The starting design is a nanobody modelled against an ASCH domain-containing protein from Photobacterium. Its CDR3 lies against a target helix and neighbouring residues, CDR1 reaches the same helix, and CDR2 and the framework meet a target loop. All structures and binding outcomes here are computed predictions, and none comes from an experiment.

Target sequence: MLKMAIIDLLFLSRFEEDILAGKKTITIRDEADSHYEVGSRVNGVIYEESRVFCQLDITGVEPVSIDALNQSHAERENMPLSVLKDVLEEIYPKTRDLYVVSFQLVAK

Starting nanobody: EVQLVESGGGLVQPGRSLTLSCAASGFTYPIEMMGWYRQAPGKQRELVAAITDGGTNYADSVKGRFTISRDNAKNSIYLQMNSLRPEDTALYYCAAAATFNPDAYWGQGTQVTVSS

Residues are numbered sequentially along each chain, not by an antibody scheme. Binder F100, N101 and P102 meet the helix between target V83 and I91, while binder D103 forms a salt bridge with target R29. Framework residues Y37 and W106 rest against target Y47. Each candidate is made from and compared with the template, the best design so far.

What follows from G26->Y in CDR1 together with Y105->M in CDR3?

Prediction: Binding is expected to stay about the same. Position 26 only grazes target E90 with either residue, and methionine takes over tyrosine's contact with target I91. The starting design remains the template.

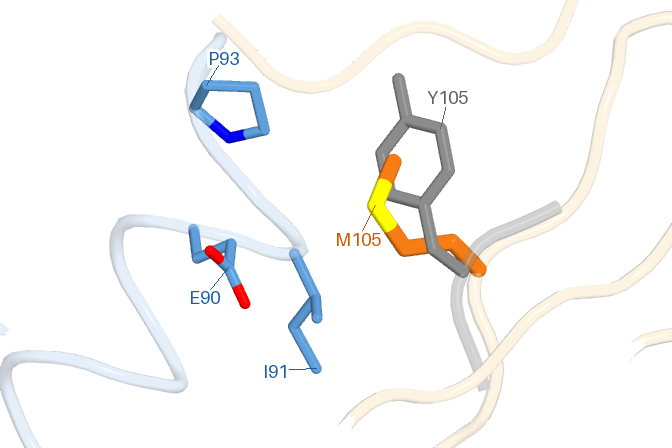
Y105->M beside target E90, I91 and P93, with the old side chain gray, the new one orange and target residues blue. Each close-up shows one of several predicted models, with close polar atoms joined by dashes; some don't hold up in repeat predictions, and the text doesn't count them.

How does T28->R in CDR1 affect binding?

Prediction: The computed stability is essentially unchanged, so the template stays. Arginine keeps the backbone hydrogen bond to target E90 but exchanges threonine's side-chain bond there for a salt bridge and hydrogen bond with target D86, apparently an even trade.

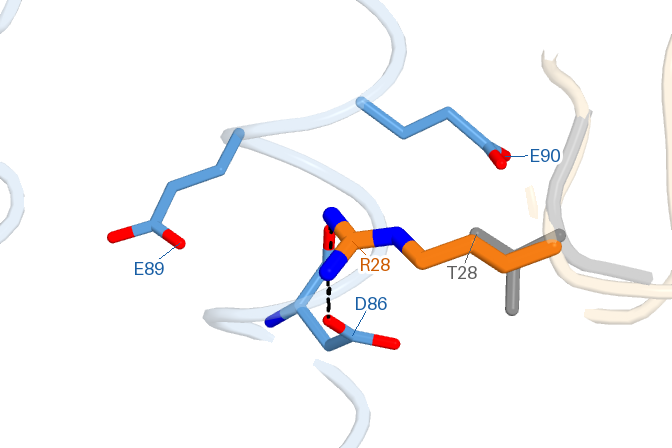
T28->R near target D86, E89 and E90.

What happens when CDR3 takes both F100->I and N101->L?

Prediction: The pair is predicted to destabilize the complex and is dropped. In the template, F100 leans on target V83 and N101 hydrogen-bonds to target E90. The candidate has no reliable pose, and neither substitution can be singled out.

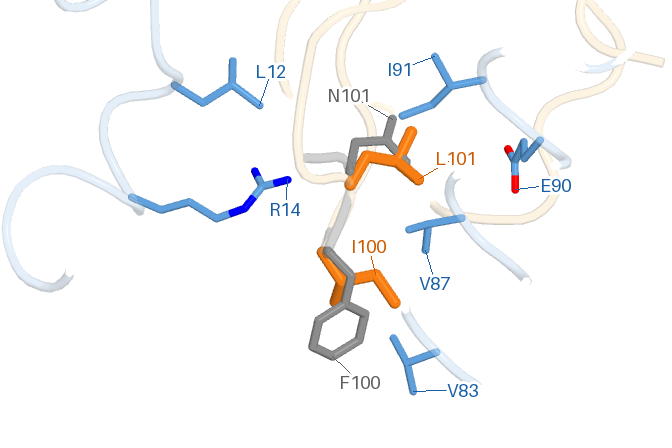
F100->I and N101->L with target V83, V87, E90 and I91.

What does N101->F do alone?

Prediction: This candidate is predicted to bind more tightly and becomes the template. Asparagine's hydrogen bond to target E90 gives way to a ring lying across target V87, E90 and I91. Covering this largely nonpolar helix face seems worth more than the polar bond.

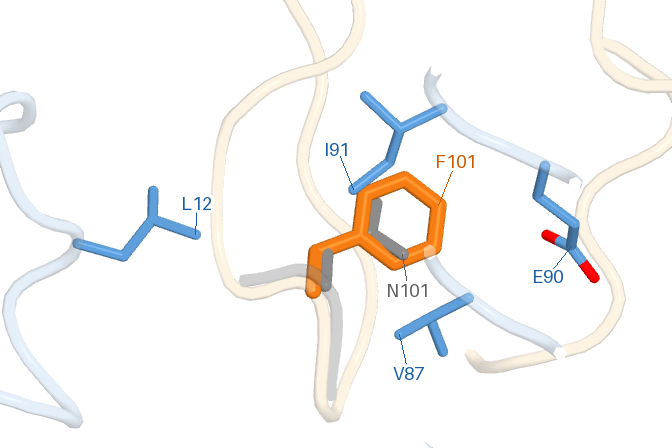
N101->F among target L12, V87, E90 and I91.

How does A50->H in CDR2 fare alongside Y105->L in CDR3?

Prediction: Weaker binding is predicted, and neither is kept. Position 50 shifts from target E48 to target Y47, bonding to its backbone, while binder Y37 loses its own bond to that backbone. Leucine scarcely reaches target I91, where tyrosine rests in the template. Either disturbance could be responsible.

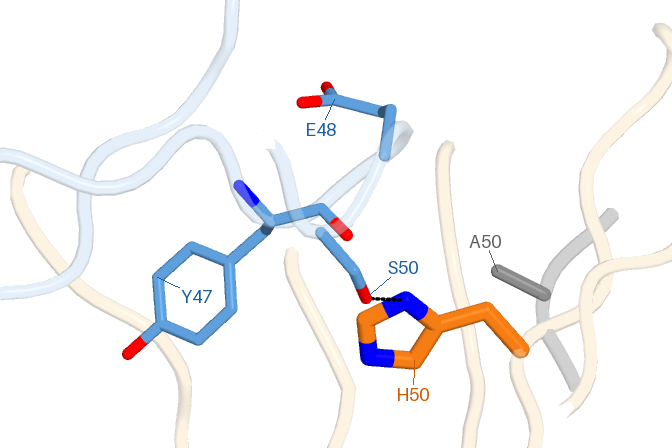
A50->H beside target Y47, E48 and S50.

What is the effect of Y29->I in CDR1 with F101->Y in CDR3?

Prediction: Together they are predicted to destabilize the complex greatly, so the template stands. Both original rings contact target V87. With no dependable pose for the candidate, the loss of the CDR1 ring cannot be separated from the added hydroxyl at 101.

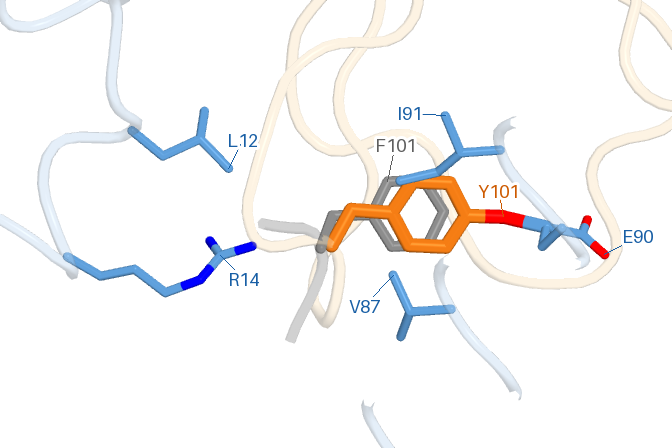
F101->Y with target L12, R14, V87, E90 and I91.

What comes of placing a negative charge in CDR3 with F100->E?

Prediction: The nanobody is predicted to bind more weakly, and phenylalanine stays. Its ring sits against target V83, whereas glutamate only brushes target R14, M79, V83 and V87. Contacts gained elsewhere apparently fail to repay the lost nonpolar packing.

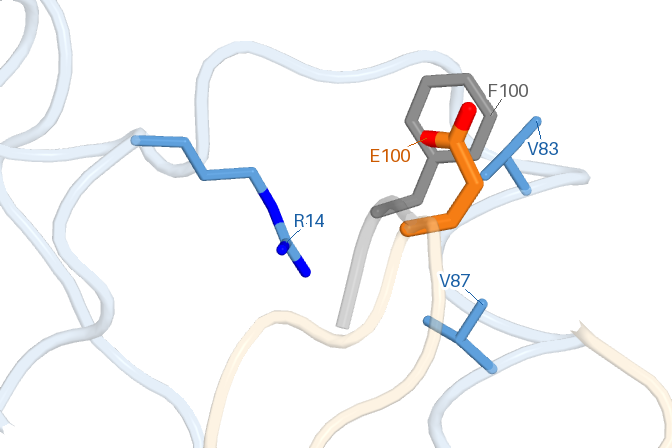
F100->E near target R14, V83 and V87.

How does the complex respond to F101->T?

Prediction: Threonine is predicted to destabilize it and is not retained. It hydrogen-bonds to target R14 but gives up the ring's contacts with target V87, E90 and I91. Binder Y29 and P102 also lose helix contacts, suggesting a looser fit along that face.

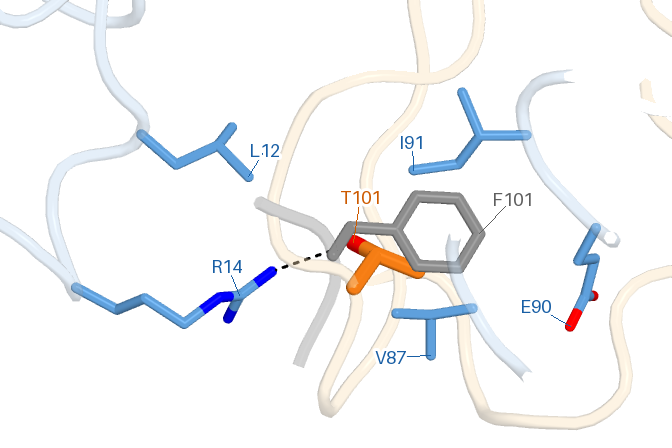
F101->T among target R14, V87, E90 and I91.

Further along CDR3, what does A104->K bring?

Prediction: This candidate is predicted to bind more weakly and is set aside. Alanine lightly touches target L12, Y47 and I91, while lysine rests against Y47. The contacts do not explain the loss, though a charge may be costly in such nonpolar surroundings.

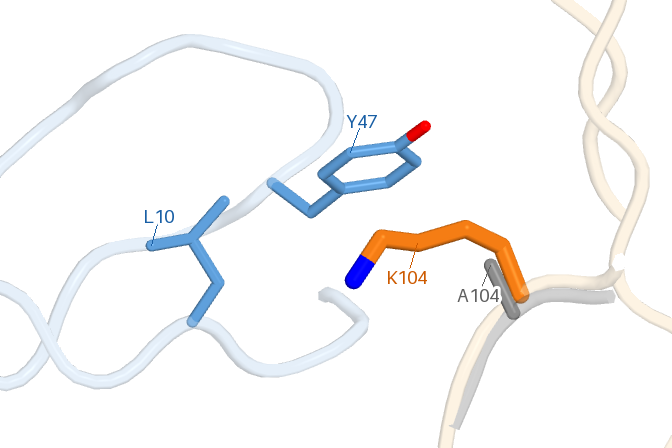
A104->K beside target L10 and Y47.

What results from combining F100->W and Y105->R in CDR3?

Prediction: The combination is predicted to stabilize the complex, and both enter the template. Tryptophan keeps the contact with target V83 and extends to target M79 and P80. Arginine retains target I91, adds target P93 and hydrogen-bonds to the backbone of target E90. Both reach more of the surface, so neither can take sole credit.

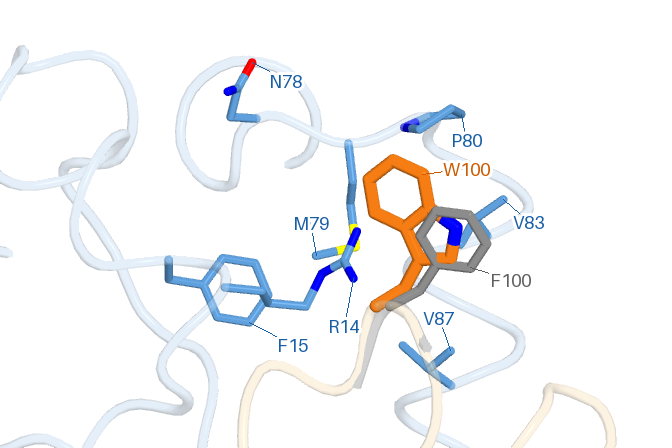
F100->W with target M79, P80, V83 and their neighbours.

What about E32->T in CDR1 plus N57->E in CDR2?

Prediction: Much weaker binding is predicted, and the template is unchanged. Threonine cannot reproduce E32's salt bridge to target R14. Binder N57 bonds to the backbone of target E48 and touches target E49, so glutamate there may be repelled. Both explanations are tentative because the candidate lacks a trustworthy pose.

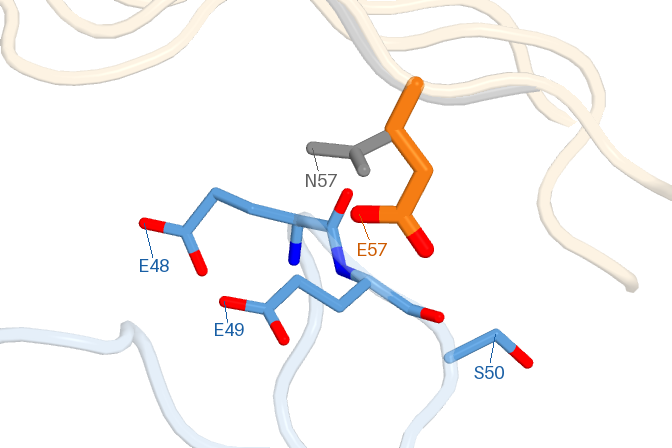
N57->E near target E48, E49 and S50, with the candidate laid onto the template's pose.

What does the single substitution E32->K do?

Prediction: It is predicted to destabilize the complex severely, so glutamate stays. No clear pose emerges, but lysine would replace the salt bridge to target R14 with two neighbouring positive charges, a likely cause.

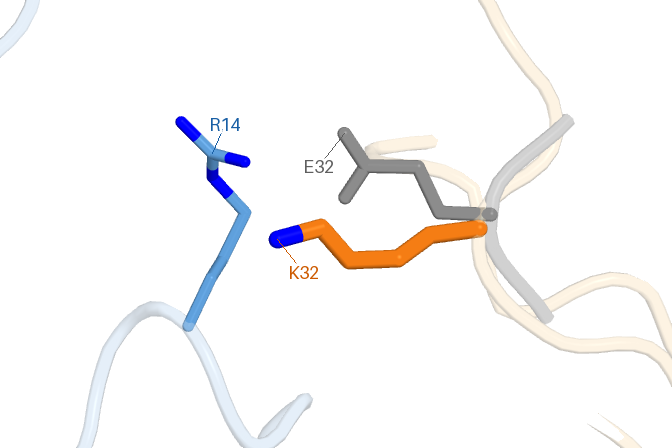
E32->K beside target R14, with the candidate superimposed on the template's pose.

How does A104->P in CDR3 turn out?

Prediction: The candidate is predicted to bind far more tightly and becomes the template. Alanine contacts target Y47, while proline fits against both Y47 and target L12, although a few contacts elsewhere lapse. Its compact, uncharged ring may suit this spot better than lysine does, and may also hold the loop in a useful shape.

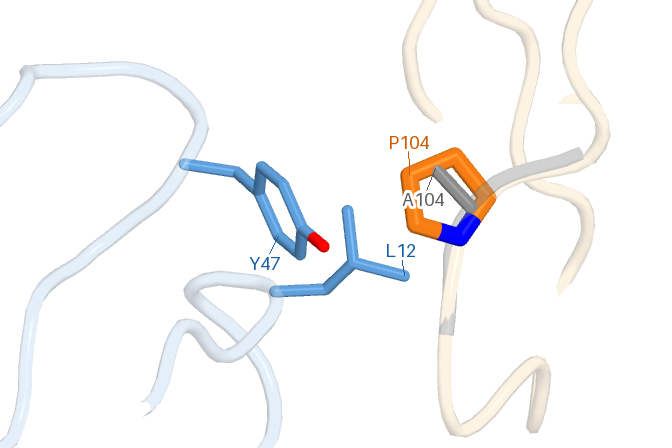
A104->P with target L12 and Y47.

What happens with F101->S on this template?

Prediction: Serine is predicted to destabilize the complex and is not adopted. It merely skims target L12, F15, V87 and I91. Binder P102 gains contacts with target L88 and I91, but these seem not to replace the ring's coverage of the helix.

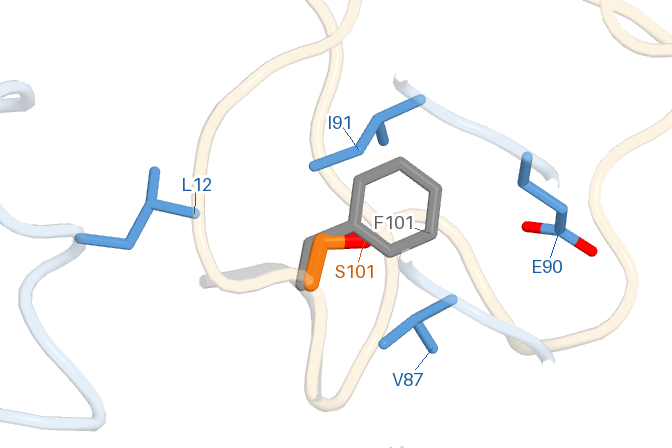
F101->S among target L12, V87, E90 and I91.

In CDR2, what is the effect of A50->S?

Prediction: Modelled binding is about level with the template, which keeps alanine. Serine preserves the contact with target E48 and adds a hydrogen bond to its backbone. That bond may only offset the cost of taking the hydroxyl out of water.

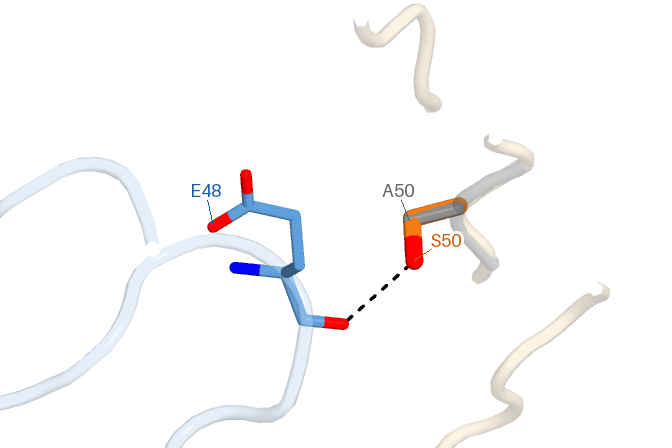
A50->S beside target E48.

What follows when F101->A and P104->A are made together?

Prediction: The nanobody is predicted to bind far more weakly, and both are discarded. Position 101 keeps only glancing contact with the target helix, and position 104 leaves target L12 and hardly meets target Y47. Binder D103 also loses its salt bridge to target R29. How the cost divides is unknown.

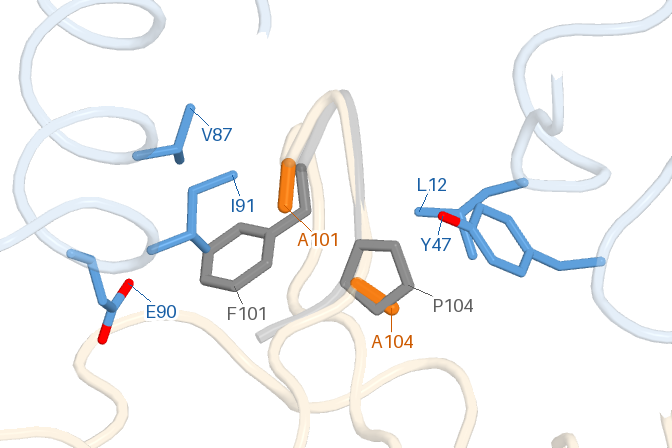
F101->A and P104->A with target L12, Y47, V87, E90 and I91.

How does a branched nonpolar side chain, F101->V, compare?

Prediction: A large destabilization is predicted, so phenylalanine remains. Valine still touches target V87 and I91 but misses target E90, suggesting that nonpolar character alone is insufficient. The contacts do not explain why it fares worse than serine.

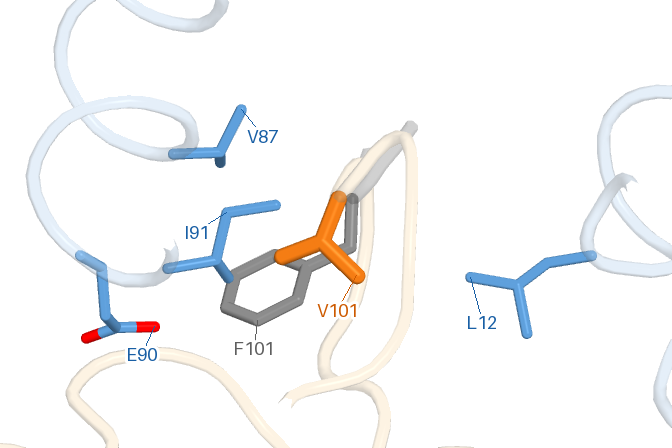
F101->V near target L12, V87, E90 and I91.

One position earlier, what does W100->A do?

Prediction: This candidate is predicted to bind much more weakly and is dropped. Tryptophan spans target M79, P80 and V83, whereas alanine makes only faint contacts, and binder Y29 comes off target V87. The broad ring appears to be an important anchor.

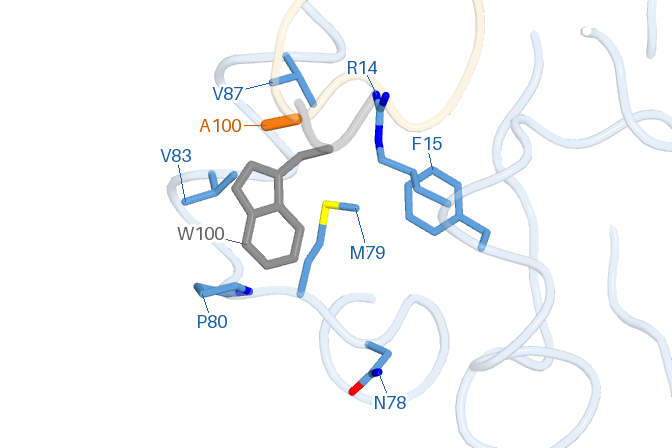
W100->A with target M79, P80, V83 and surrounding residues.

Near the start of CDR3, what comes of A97->W?

Prediction: Tryptophan is predicted to destabilize the complex strongly, and alanine stays. It keeps alanine's contact with target L12 and adds target Y47, but binder L47, A50 and D103 lose packing against target S50, E48 and Y47, respectively. The bulk probably pushes that part of the interface out of place.

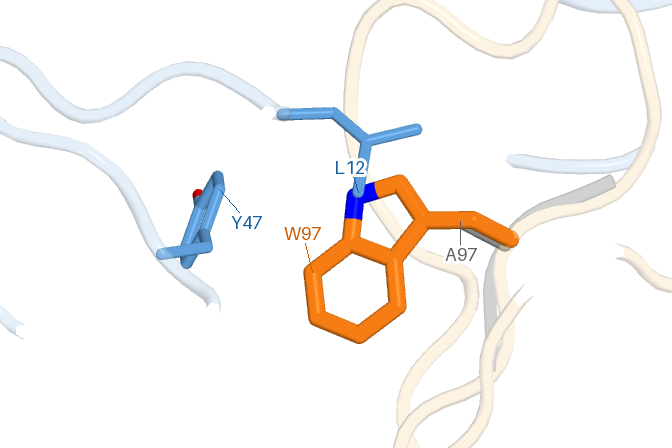
A97->W beside target L12 and Y47.

The best design overall carries F100->W, N101->F, A104->P and Y105->R, all in CDR3. It is predicted to bind far more tightly than the starting design, and its interface is modelled with confidence.

Final nanobody: EVQLVESGGGLVQPGRSLTLSCAASGFTYPIEMMGWYRQAPGKQRELVAAITDGGTNYADSVKGRFTISRDNAKNSIYLQMNSLRPEDTALYYCAAAATWFPDPRWGQGTQVTVSS

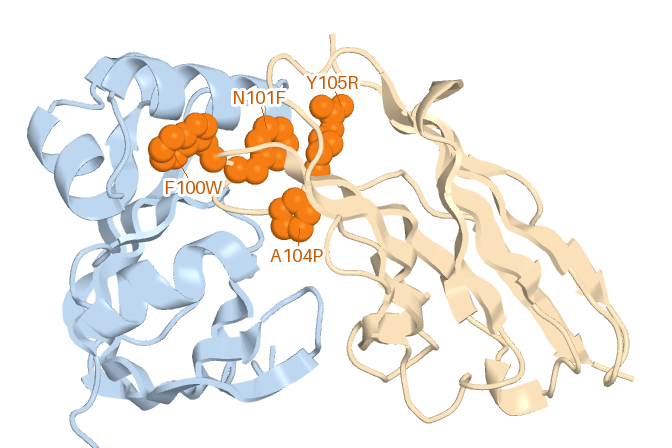
The whole final complex, with the target pale blue, the binder pale orange and side chains that differ from the start as orange spheres.

Against this target, the predictions favor a CDR3 that covers nonpolar surface with well-fitted rings: tryptophan at 100 over target M79, P80 and V83, phenylalanine at 101 across target V87, E90 and I91, and proline at 104 against target L12 and Y47. Arginine fits at 105, though its separate contribution is unknown. The predictions also favor glutamate at binder 32 opposite target R14, and small residues at binder 97 and probably 50. Binder D103 pairs with target R29, and binder Y37 and W106 rest on target Y47, but these positions are untested.

The models argue against small side chains at binder 100 or 101, glutamate at 100, lysine at 32 or 104, and bulk at 97. New polar bonds at binder 28 or 50 are tolerated but bring no clear predicted gain.